# Substitutions in a nanobody against an HD/PDEase domain-containing protein

The target is an HD/PDEase domain-containing protein from Flavobacteriales.

Target sequence: MDFSEAKDYIVERLIKELPKDLYYHGAHHTFDVVKSVHSLSVAEKLSNADFFVLLTAAYFHDAGYIYRYEHNEPIAVKMARKSLPDFGYSPEQIDVIENIIMATSHSIEPKTKLEMIMCDADHDYFGRHDYQKIAVSLRKELAVYEAEYSDEIWLDMQIKYLENNHRYYTETAIREKQPQKEHRIQVLKNQLDVLVNA

Starting nanobody, numbered sequentially along the chain: QVQLVESGGGLVQPRGSLRLSCAASGFNFYYPSTSWYRQAPGKEREMVSTIKVVGGYINYSDSVKGRFTISRDNAKNTVYLHMNSLKPEDTAVYYCNAYNSFIDPWGQGTQVTVSS

A model of the two together, with the target as the first chain:
């Protein structure tokens, strides 16, 4: 597999072809996720082969946003299956990459270590101090593609997602990110309480 | 917990009509996108129709255009699929899917059978 060529191919497509009003799902999101994948892969002691397969999946995972806002993971998979053979990826490697990309879908639980690292990396910011800046960008994007949410609804949606739908899977992410995620949930709950009692 | 409950399926003769309902319950009524999908035995699940709040967007698959109508009642938090001129090839389990960027719940499905 030629990871460098695969990366250059998809990065060029993300920069040139992603809609400009993807304030959250722009190329910068992919780079942020890749940075988190790198950190988690080192801490989780991945082999070089597994690391580059996982990095490939990370670079491709949101490429489907070029074509469609909703349910775009299968589109990213189709893009990977079409392009990666030209870069020397085996059918077995592409199958693993497909499974990793699909594991980022809301309805799919990760099954393998690579899938768990990818899911944790995709939500690394839930356990970071820059959470609010990133959440503001997501709200702005959603106003274009989904709905303009009131402050009350937006706070409630975040709290429900963080508590009921998201979890960290890897030992590294649980140790390093869970405490700040729990603090974030309390900050959001306090903000909601202030809002509804005003 | 968000729950989607489909209803209104059943056995119907060709050229008959059915109305499917998808009722959402729970704390979260923030689903600006609702879709109907269907799956016939041995086939992949396919989109039938989508309704979105933003832009008043409504879409239909080519196979159901002019026969099916999707609508939303926000007061009841319910989306409907009015199916007219039913054909044997419309026989499938019909699934409701609600979507926002955080969650993507699916209903359990309701069987529609059009006698041949």

All structures here, and all verdicts on whether binding rises, falls or holds, are computed rather than measured.

## Trial 1: Phe102Tyr and Ile103Glu

Both substitutions lie in CDR3 of the starting nanobody, the initial reference. It has no reliably modelled placement on the target, so neither old residue has known partners.

In silico, the pair should lower affinity for the target. The variant cannot be placed either, which leaves no contacts to explain the decline. The reference stays.

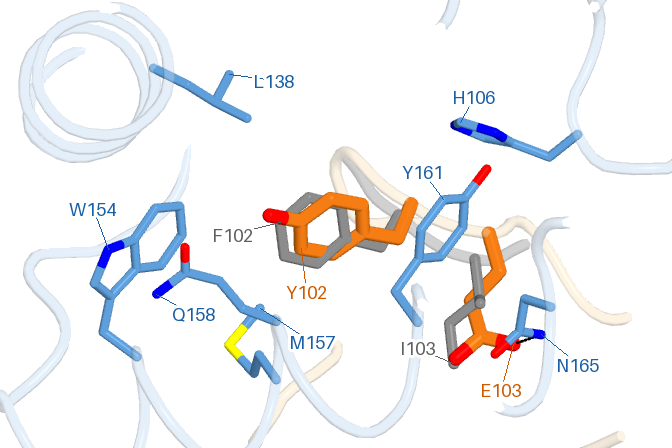
Phe102Tyr and Ile103Glu with target His106, Trp154, Met157 and Tyr161, showing old side chains in gray, new ones in orange and target residues in blue. Only one of the repeated predictions is pictured each time, with dashes for its possible hydrogen bonds; some don't hold up in repeat predictions, and the text doesn't count them.

## Trial 2: Ser101His and Ile103Gly

CDR3 gains an imidazole ring at position 101 and loses its side chain at 103. The old residues again have no assignable contacts.

The variant's predicted grip on the target tightens, and it becomes the reference. A defined pose emerges, with His101 resting against the target's helical Leu138 and Leu142 and hydrogen bonding through its backbone to target His106 and Glu146. Gly103 only grazes target His106. The histidine plausibly anchors the loop by covering nonpolar surface that serine cannot reach, though removing the isoleucine may also help.

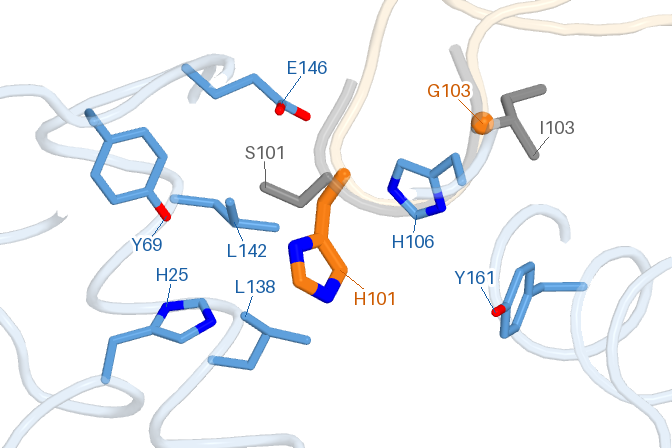
Ser101His and Ile103Gly with target His106, Leu138, Leu142 and Glu146.

## Trial 3: Phe102Tyr and Gly103Glu

In the reference's CDR3, Phe102 lies against Trp154, Met157 and Tyr161 on a target helix, while Gly103 skims the target's His106.

The variant shows essentially unchanged predicted binding, so the reference stays. Tyr102 keeps the same partners and adds target Gln158, and Glu103 makes as little contact as glycine did. The hydrophobic patch appears to accept either aromatic ring.

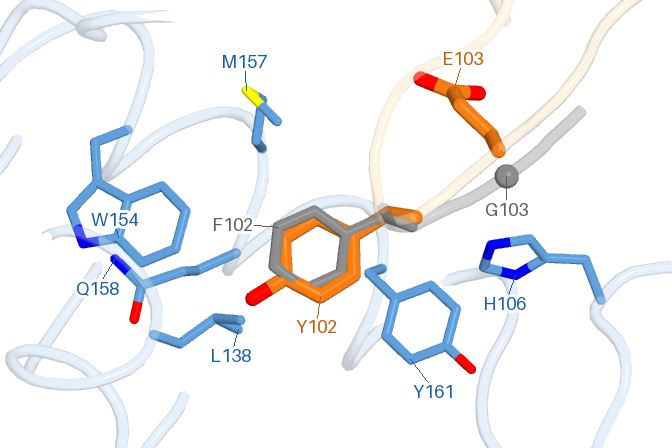
Phe102Tyr and Gly103Glu with target His106, Trp154, Met157, Gln158 and Tyr161.

## Trial 4: Asn28Ser, His101Ser and Phe102Arg

Asn28 in CDR1 brushes the target's Asp156 and Lys160. In CDR3, His101 covers the target's leucine pair and Phe102 its hydrophobic patch around Met157.

In silico, these substitutions should lower affinity sharply, and they are dropped. No dependable pose remains. The likely cause is the loss of both rings, with a charged side chain now facing nonpolar surface, although Asn28Ser cannot be cleared.

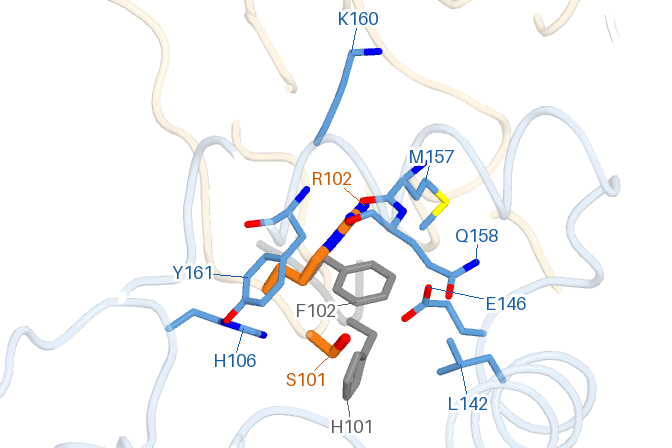
Phe102Arg and His101Ser overlaid on the reference pose, with target His106, Leu142, Met157 and Tyr161.

## Trial 5: Pro32Arg and Asn100Glu

Pro32 in CDR1 contacts the target's Glu146 and Ala147, and Asn100 in CDR3 sits against target Met157. Both replacements are longer and charged.

The modelled grip loosens greatly, and the reference holds. The variant has no trustworthy placement. Position 100 may have exacting needs for size and polarity, but its effect cannot be separated from that of the arginine.

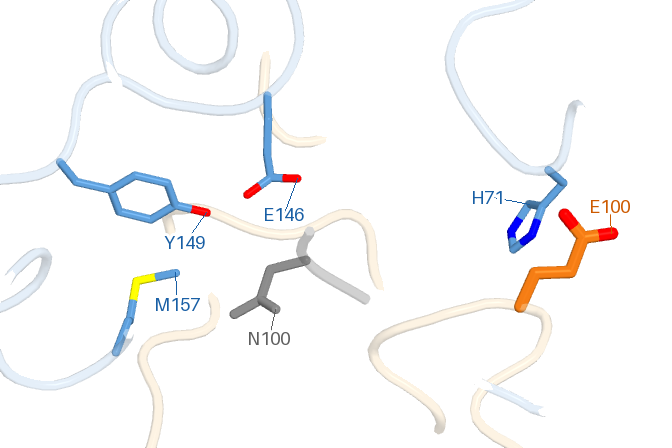
Asn100Glu overlaid on the reference pose, with target His71, Glu146, Tyr149 and Met157.

## Trial 6: Pro32Ser and Asn100Thr

The same nanobody residues, Pro32 beside target Glu146 and Ala147 and Asn100 beside target Met157, now become small and neutral.

The variant shows much poorer predicted binding and is set aside. With the pose lost again, added charge cannot be the whole explanation at these positions. Branched threonine may suit the CDR3 conformation less well than asparagine, though Pro32Ser could contribute.

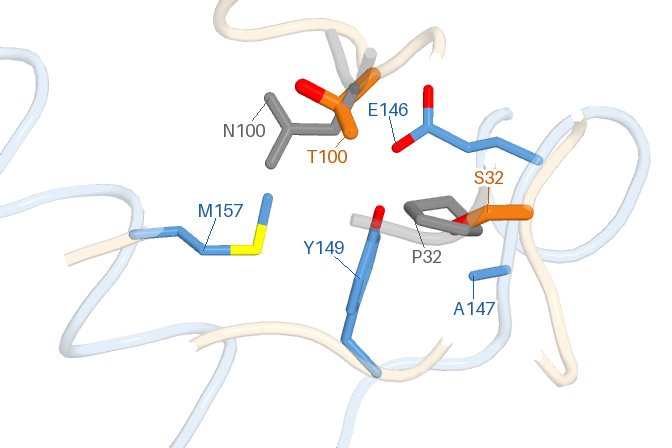
Asn100Thr and Pro32Ser with target Glu146, Ala147, Tyr149 and Met157.

## Trial 7: Lys52Asp and Phe102Tyr

Lys52 in CDR2 forms a salt bridge with Glu70 in a target loop. Phe102 in CDR3 occupies the target's Trp154, Met157 and Tyr161 patch.

In silico, this pair should weaken affinity severely, so the reference stays. The variant cannot be positioned with confidence. Because Tyr102 was tolerated in trial 3, suspicion falls on Asp52, which would remove the salt bridge and set one acid near another.

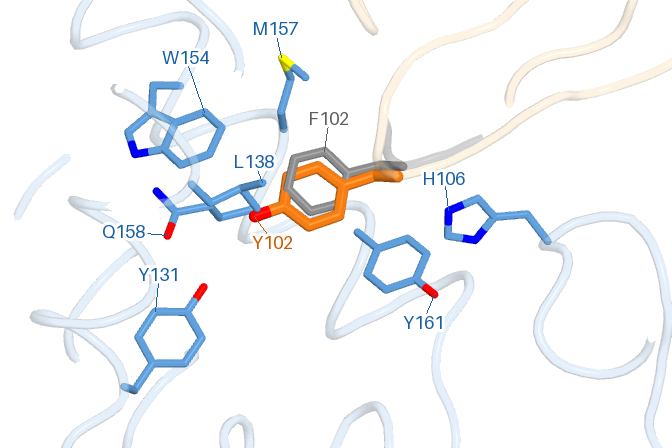
Phe102Tyr with target Trp154, Met157, Gln158 and Tyr161.

## Trial 8: Tyr99Asp and Phe102Leu

Two aromatic CDR3 residues change. Tyr99 leans on the target's Glu70 and His71, and Phe102 on target Trp154, Met157 and Tyr161.

The predicted grip becomes far looser, and neither substitution is kept. No clear pose survives. Aspartate probably gives up the ring's broad contact while bringing negative charge toward target Glu70. Leucine remains hydrophobic but may cover the helical patch less well than a flat ring.

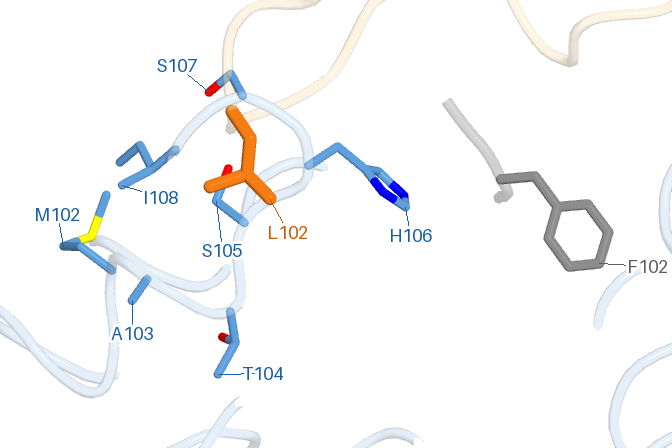
Phe102Leu overlaid on the reference pose, with target Ser105, His106 and Ser107.

## Trial 9: Tyr30Arg, Ser33Ala and Phe102Lys

In CDR1, Tyr30 rests on the target's Ile153 and Ser33 lightly meets target Glu70. In CDR3, Phe102 covers the patch around target Met157.

The variant shows far poorer computed binding and is discarded. Its placement is unresolved. Two rings that met hydrophobic residues have become cations, which probably pay a price for shedding water there. The share owed to Ser33Ala is unknown.

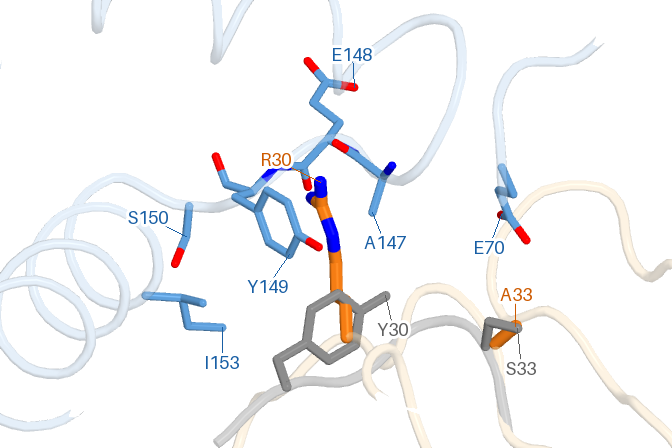
Tyr30Arg and Ser33Ala overlaid on the reference pose, with target Glu70, Tyr149 and Ile153.

## Trial 10: Asn28Leu, Tyr99Arg and Asn100Asp

Asn28 in CDR1 is in faint contact with target Asp156 and Lys160. In CDR3, Tyr99 meets target Glu70 and His71, and Asn100 meets target Met157.

In silico, the trio should reduce affinity greatly, leaving the reference in place. Arginine might in principle pair with the target's Glu70, yet no convincing pose forms. Both charges have now fared badly at position 99, which suggests that the ring matters, though neither was tested alone.

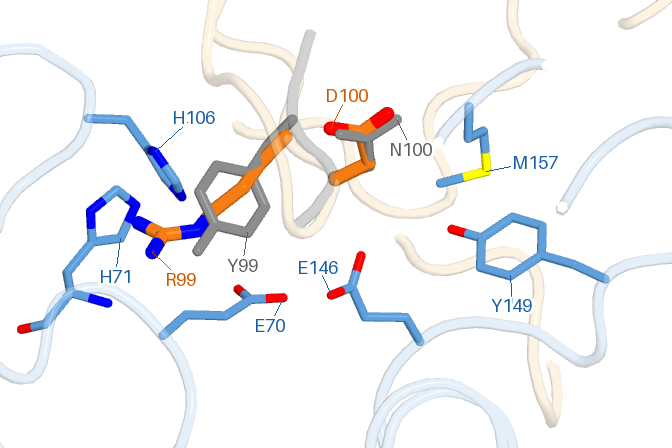
Tyr99Arg and Asn100Asp with target Glu70, His71, Glu146 and Met157.

## Trial 11: His101Leu and Phe102Thr

These CDR3 neighbours span two target helices, with His101 against target Leu138 and Leu142, and Phe102 against target Trp154, Met157 and Tyr161.

The modelled grip slackens drastically, and the reference is retained. The variant finds no settled position. Threonine is probably too small to replace an aromatic ring, and leucine, though nonpolar like the target residues it would face, lacks histidine's flat shape and polar edge.

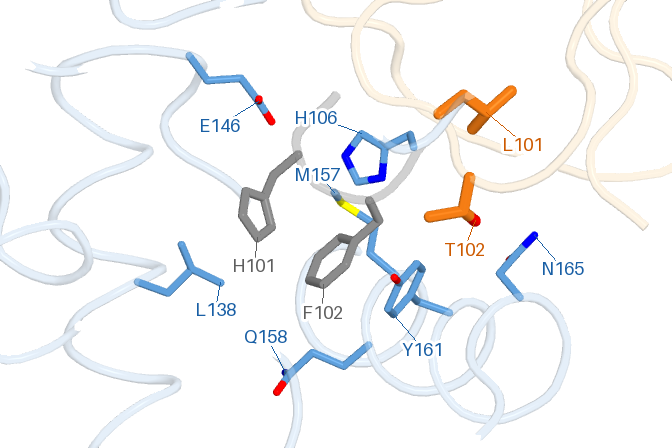
His101Leu and Phe102Thr overlaid on the reference pose, with target Leu138, Glu146, Met157 and Tyr161.

## Trial 12: Pro32His, Gly56Asp and Phe102Tyr

Pro32 in CDR1 touches target Glu146 and Ala147, while Gly56 in CDR2 has no lasting partner. Phe102 in CDR3 sits on the target's Trp154, Met157 and Tyr161.

The variant shows better predicted binding and becomes the reference. Tyr102 keeps those partners, and neither His32 nor Asp56 holds a consistent target contact. The gains appear elsewhere: nanobody Tyr31 settles against target Tyr149 and Ile153, and nanobody Asn100 against target Glu146.

Replacing proline may let CDR1 rearrange, but no substitution can be credited individually. Proline is evidently dispensable, which points toward Asn100 as the sensitive residue in trials 5 and 6.

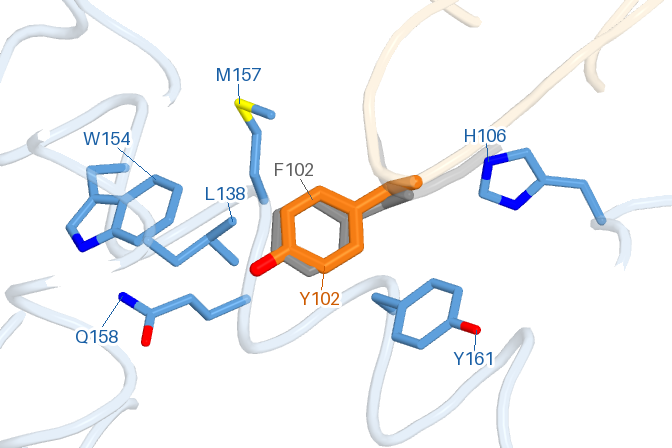
Phe102Tyr with target Trp154, Met157, Gln158 and Tyr161.

## Trial 13: Ser33Val, Asn100Ser and Gly103Arg

In this reference, Ser33 in CDR1 hydrogen bonds to target Glu70. In CDR3, Asn100 lies against target Glu146 and Gly103 grazes target His106.

In silico, these substitutions should lower affinity, and they are not adopted. The nanobody takes a different pose, in which Val33 contacts target His106, Ser100 just reaches that histidine, and Arg103 forms a salt bridge with target Glu70. The new ion pair apparently does not repay the loss of the earlier arrangement, including a hydrogen bond that valine's side chain cannot make.

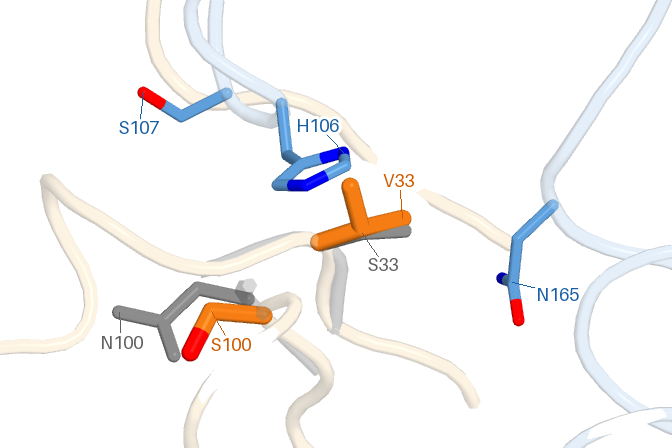
Asn100Ser and Ser33Val with target His106, Ser107 and Asn165, the reference overlaid on the variant's pose.

## Trial 14: Lys52Ser, Val54Ile and Asn97Ile

In CDR2, Lys52 pairs with target Glu70 and Val54 rests on target Glu146. Asn97 in CDR3 makes marginal contact with target His71.

The predicted grip loosens substantially, so the reference stays. No reliable pose is found. Together with trial 7, this suggests that position 52 needs its positive charge, since a neutral replacement also accompanies a large loss. Either isoleucine could add to the damage.

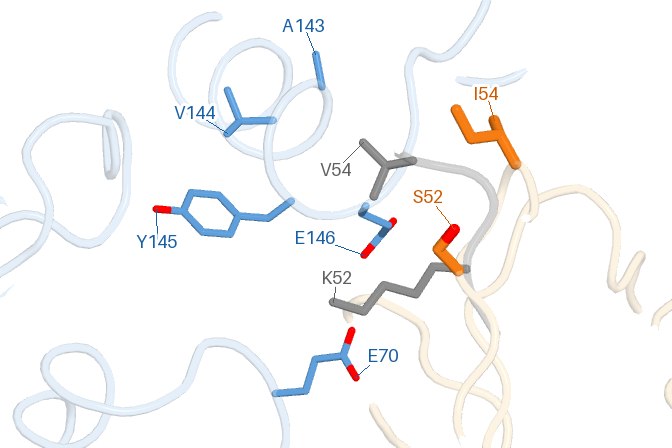
Val54Ile and Lys52Ser overlaid on the reference pose, with target Glu70, Tyr145 and Glu146.

## Trial 15: Asn100Leu and Tyr102Asp

Within CDR3, Asn100 contacts the target's Glu146, and Tyr102 covers target Trp154, Met157 and Tyr161.

The variant shows much weaker predicted binding and is dropped. Its position on the target is uncertain. The substitutions seem to invert the chemistry the site prefers, putting a hydrocarbon beside an acid and a short carboxylate against a hydrophobic patch.

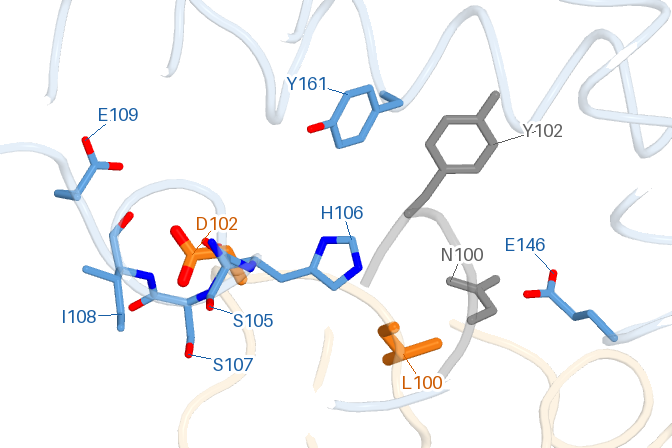
Tyr102Asp and Asn100Leu overlaid on the reference pose, with target His106, Glu146 and Tyr161.

## Trial 16: Ser33Ile and Asp104Gln

Ser33 in CDR1 hydrogen bonds to target Glu70. Asp104 in CDR3 hydrogen bonds to target His71 and lies against target His106.

In silico, the pair should cut affinity sharply, and the reference holds. The pose is no longer defined. Isoleucine, like alanine and valine before it, lacks serine's hydroxyl, while longer, neutral glutamine may be a poorer partner for the target histidines. Either loss could be responsible.

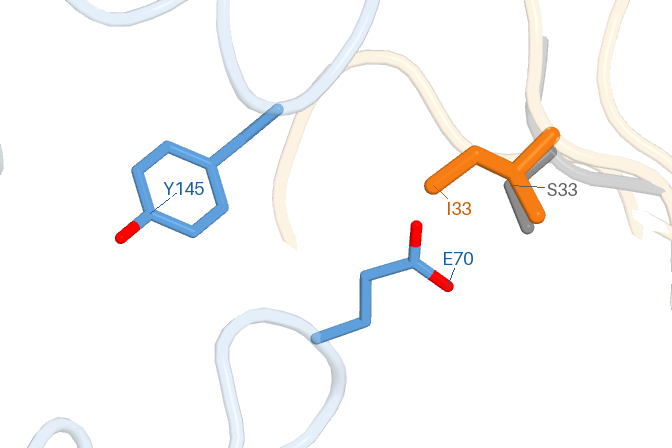
Ser33Ile overlaid on the reference pose, with target Glu70 and Tyr145.

## Trial 17: Tyr31Phe and Asn97Leu

Tyr31 in CDR1 nestles against the target's Tyr149 and Ile153, and Asn97 in CDR3 only skims target His71.

The computed grip loosens greatly, and the reference stays. The variant has no credible placement, a result the old contacts do not readily explain, since phenylalanine keeps the ring. The hydroxyl may matter, or Asn97 may support the shape of CDR3, as trial 14 also put a hydrophobic residue there and fared badly.

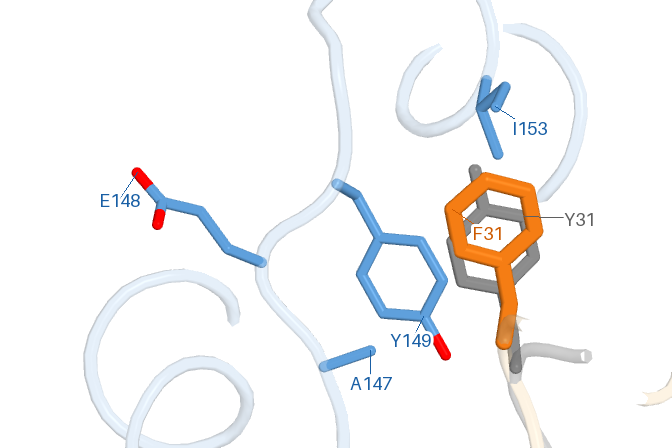
Tyr31Phe overlaid on the reference pose, with target Ala147, Tyr149 and Ile153.

## Trial 18: Phe29Leu and Gly103Glu

Phe29 in CDR1 has no persistent contact with the target, and Gly103 in CDR3 brushes target His106.

The variant shows better predicted binding and becomes the reference. Leu29 also stays clear of the target and Glu103 remains peripheral, but Val53 in CDR2 gains contact with target Ala147. The substituted residues' own contacts do not explain the improvement. Glu103 brought no evident gain in trial 3, so Leu29 may be adjusting the loops indirectly, although the backgrounds differ.

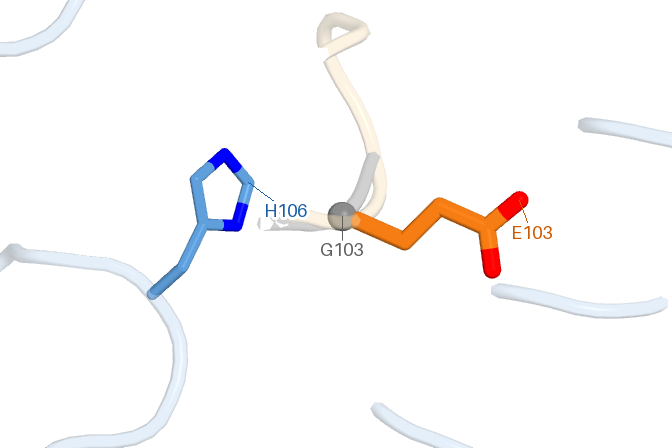
Gly103Glu with target His106.

## The resulting design

The best design overall comes from trial 18: QVQLVESGGGLVQPRGSLRLSCAASGFNLYYHSTSWYRQAPGKEREMVSTIKVVGDYINYSDSVKGRFTISRDNAKNTVYLHMNSLKPEDTAVYYCNAYNHYEDPWGQGTQVTVSS

It differs from the start by Phe29Leu, Pro32His, Gly56Asp, Ser101His, Phe102Tyr and Ile103Glu, the last by way of glycine. Its predicted binding is far better than the starting nanobody's, and its modelled interface is moderately confident.

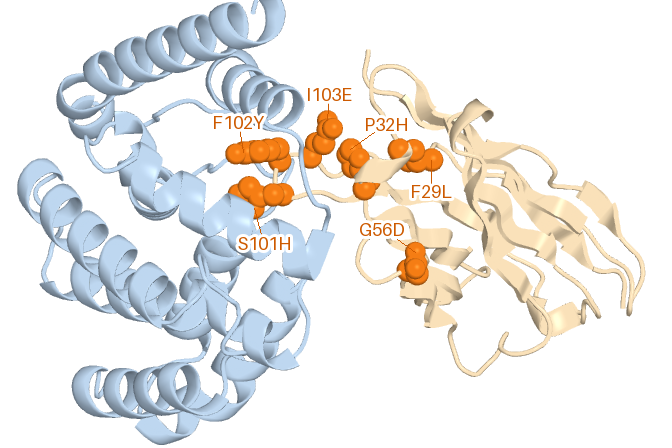
The whole final complex, with the target in pale blue, the nanobody in pale orange and side chains that differ from the start as orange spheres.

## What this target wants from a binder

The predictions favor rings in CDR3 against the target's hydrophobic helical surfaces: histidine at 101 for target Leu138 and Leu142, and tyrosine or phenylalanine at 102 for target Met157 and Tyr161. The backbone of nanobody Asn100 and His101 hydrogen bonds to target His106, and that of His101 also to target Glu146. Every variant that replaces Asn100 is predicted to bind worse.

Around the target's Glu70 and His71, the models favor polar partners: the nanobody's Lys52 for a salt bridge, a small hydroxyl-bearing Ser33, the Tyr99 ring, and hydrogen bonds from Asp104 and framework Tyr37. Nanobody Tyr31, Val53 and Val54 complete the interface along target Tyr145 to Tyr149, with Tyr31 also reaching target Ile153.

The predictions argue against charged or non-aromatic residues at nanobody positions 99 and 102, hydrophobic ones at 33 and 97, and loss of the positive charge at 52. They leave more room at 29, 32, 56 and 103, which end up with little direct contact. Because every trial combines substitutions, each preference for a single position remains an inference.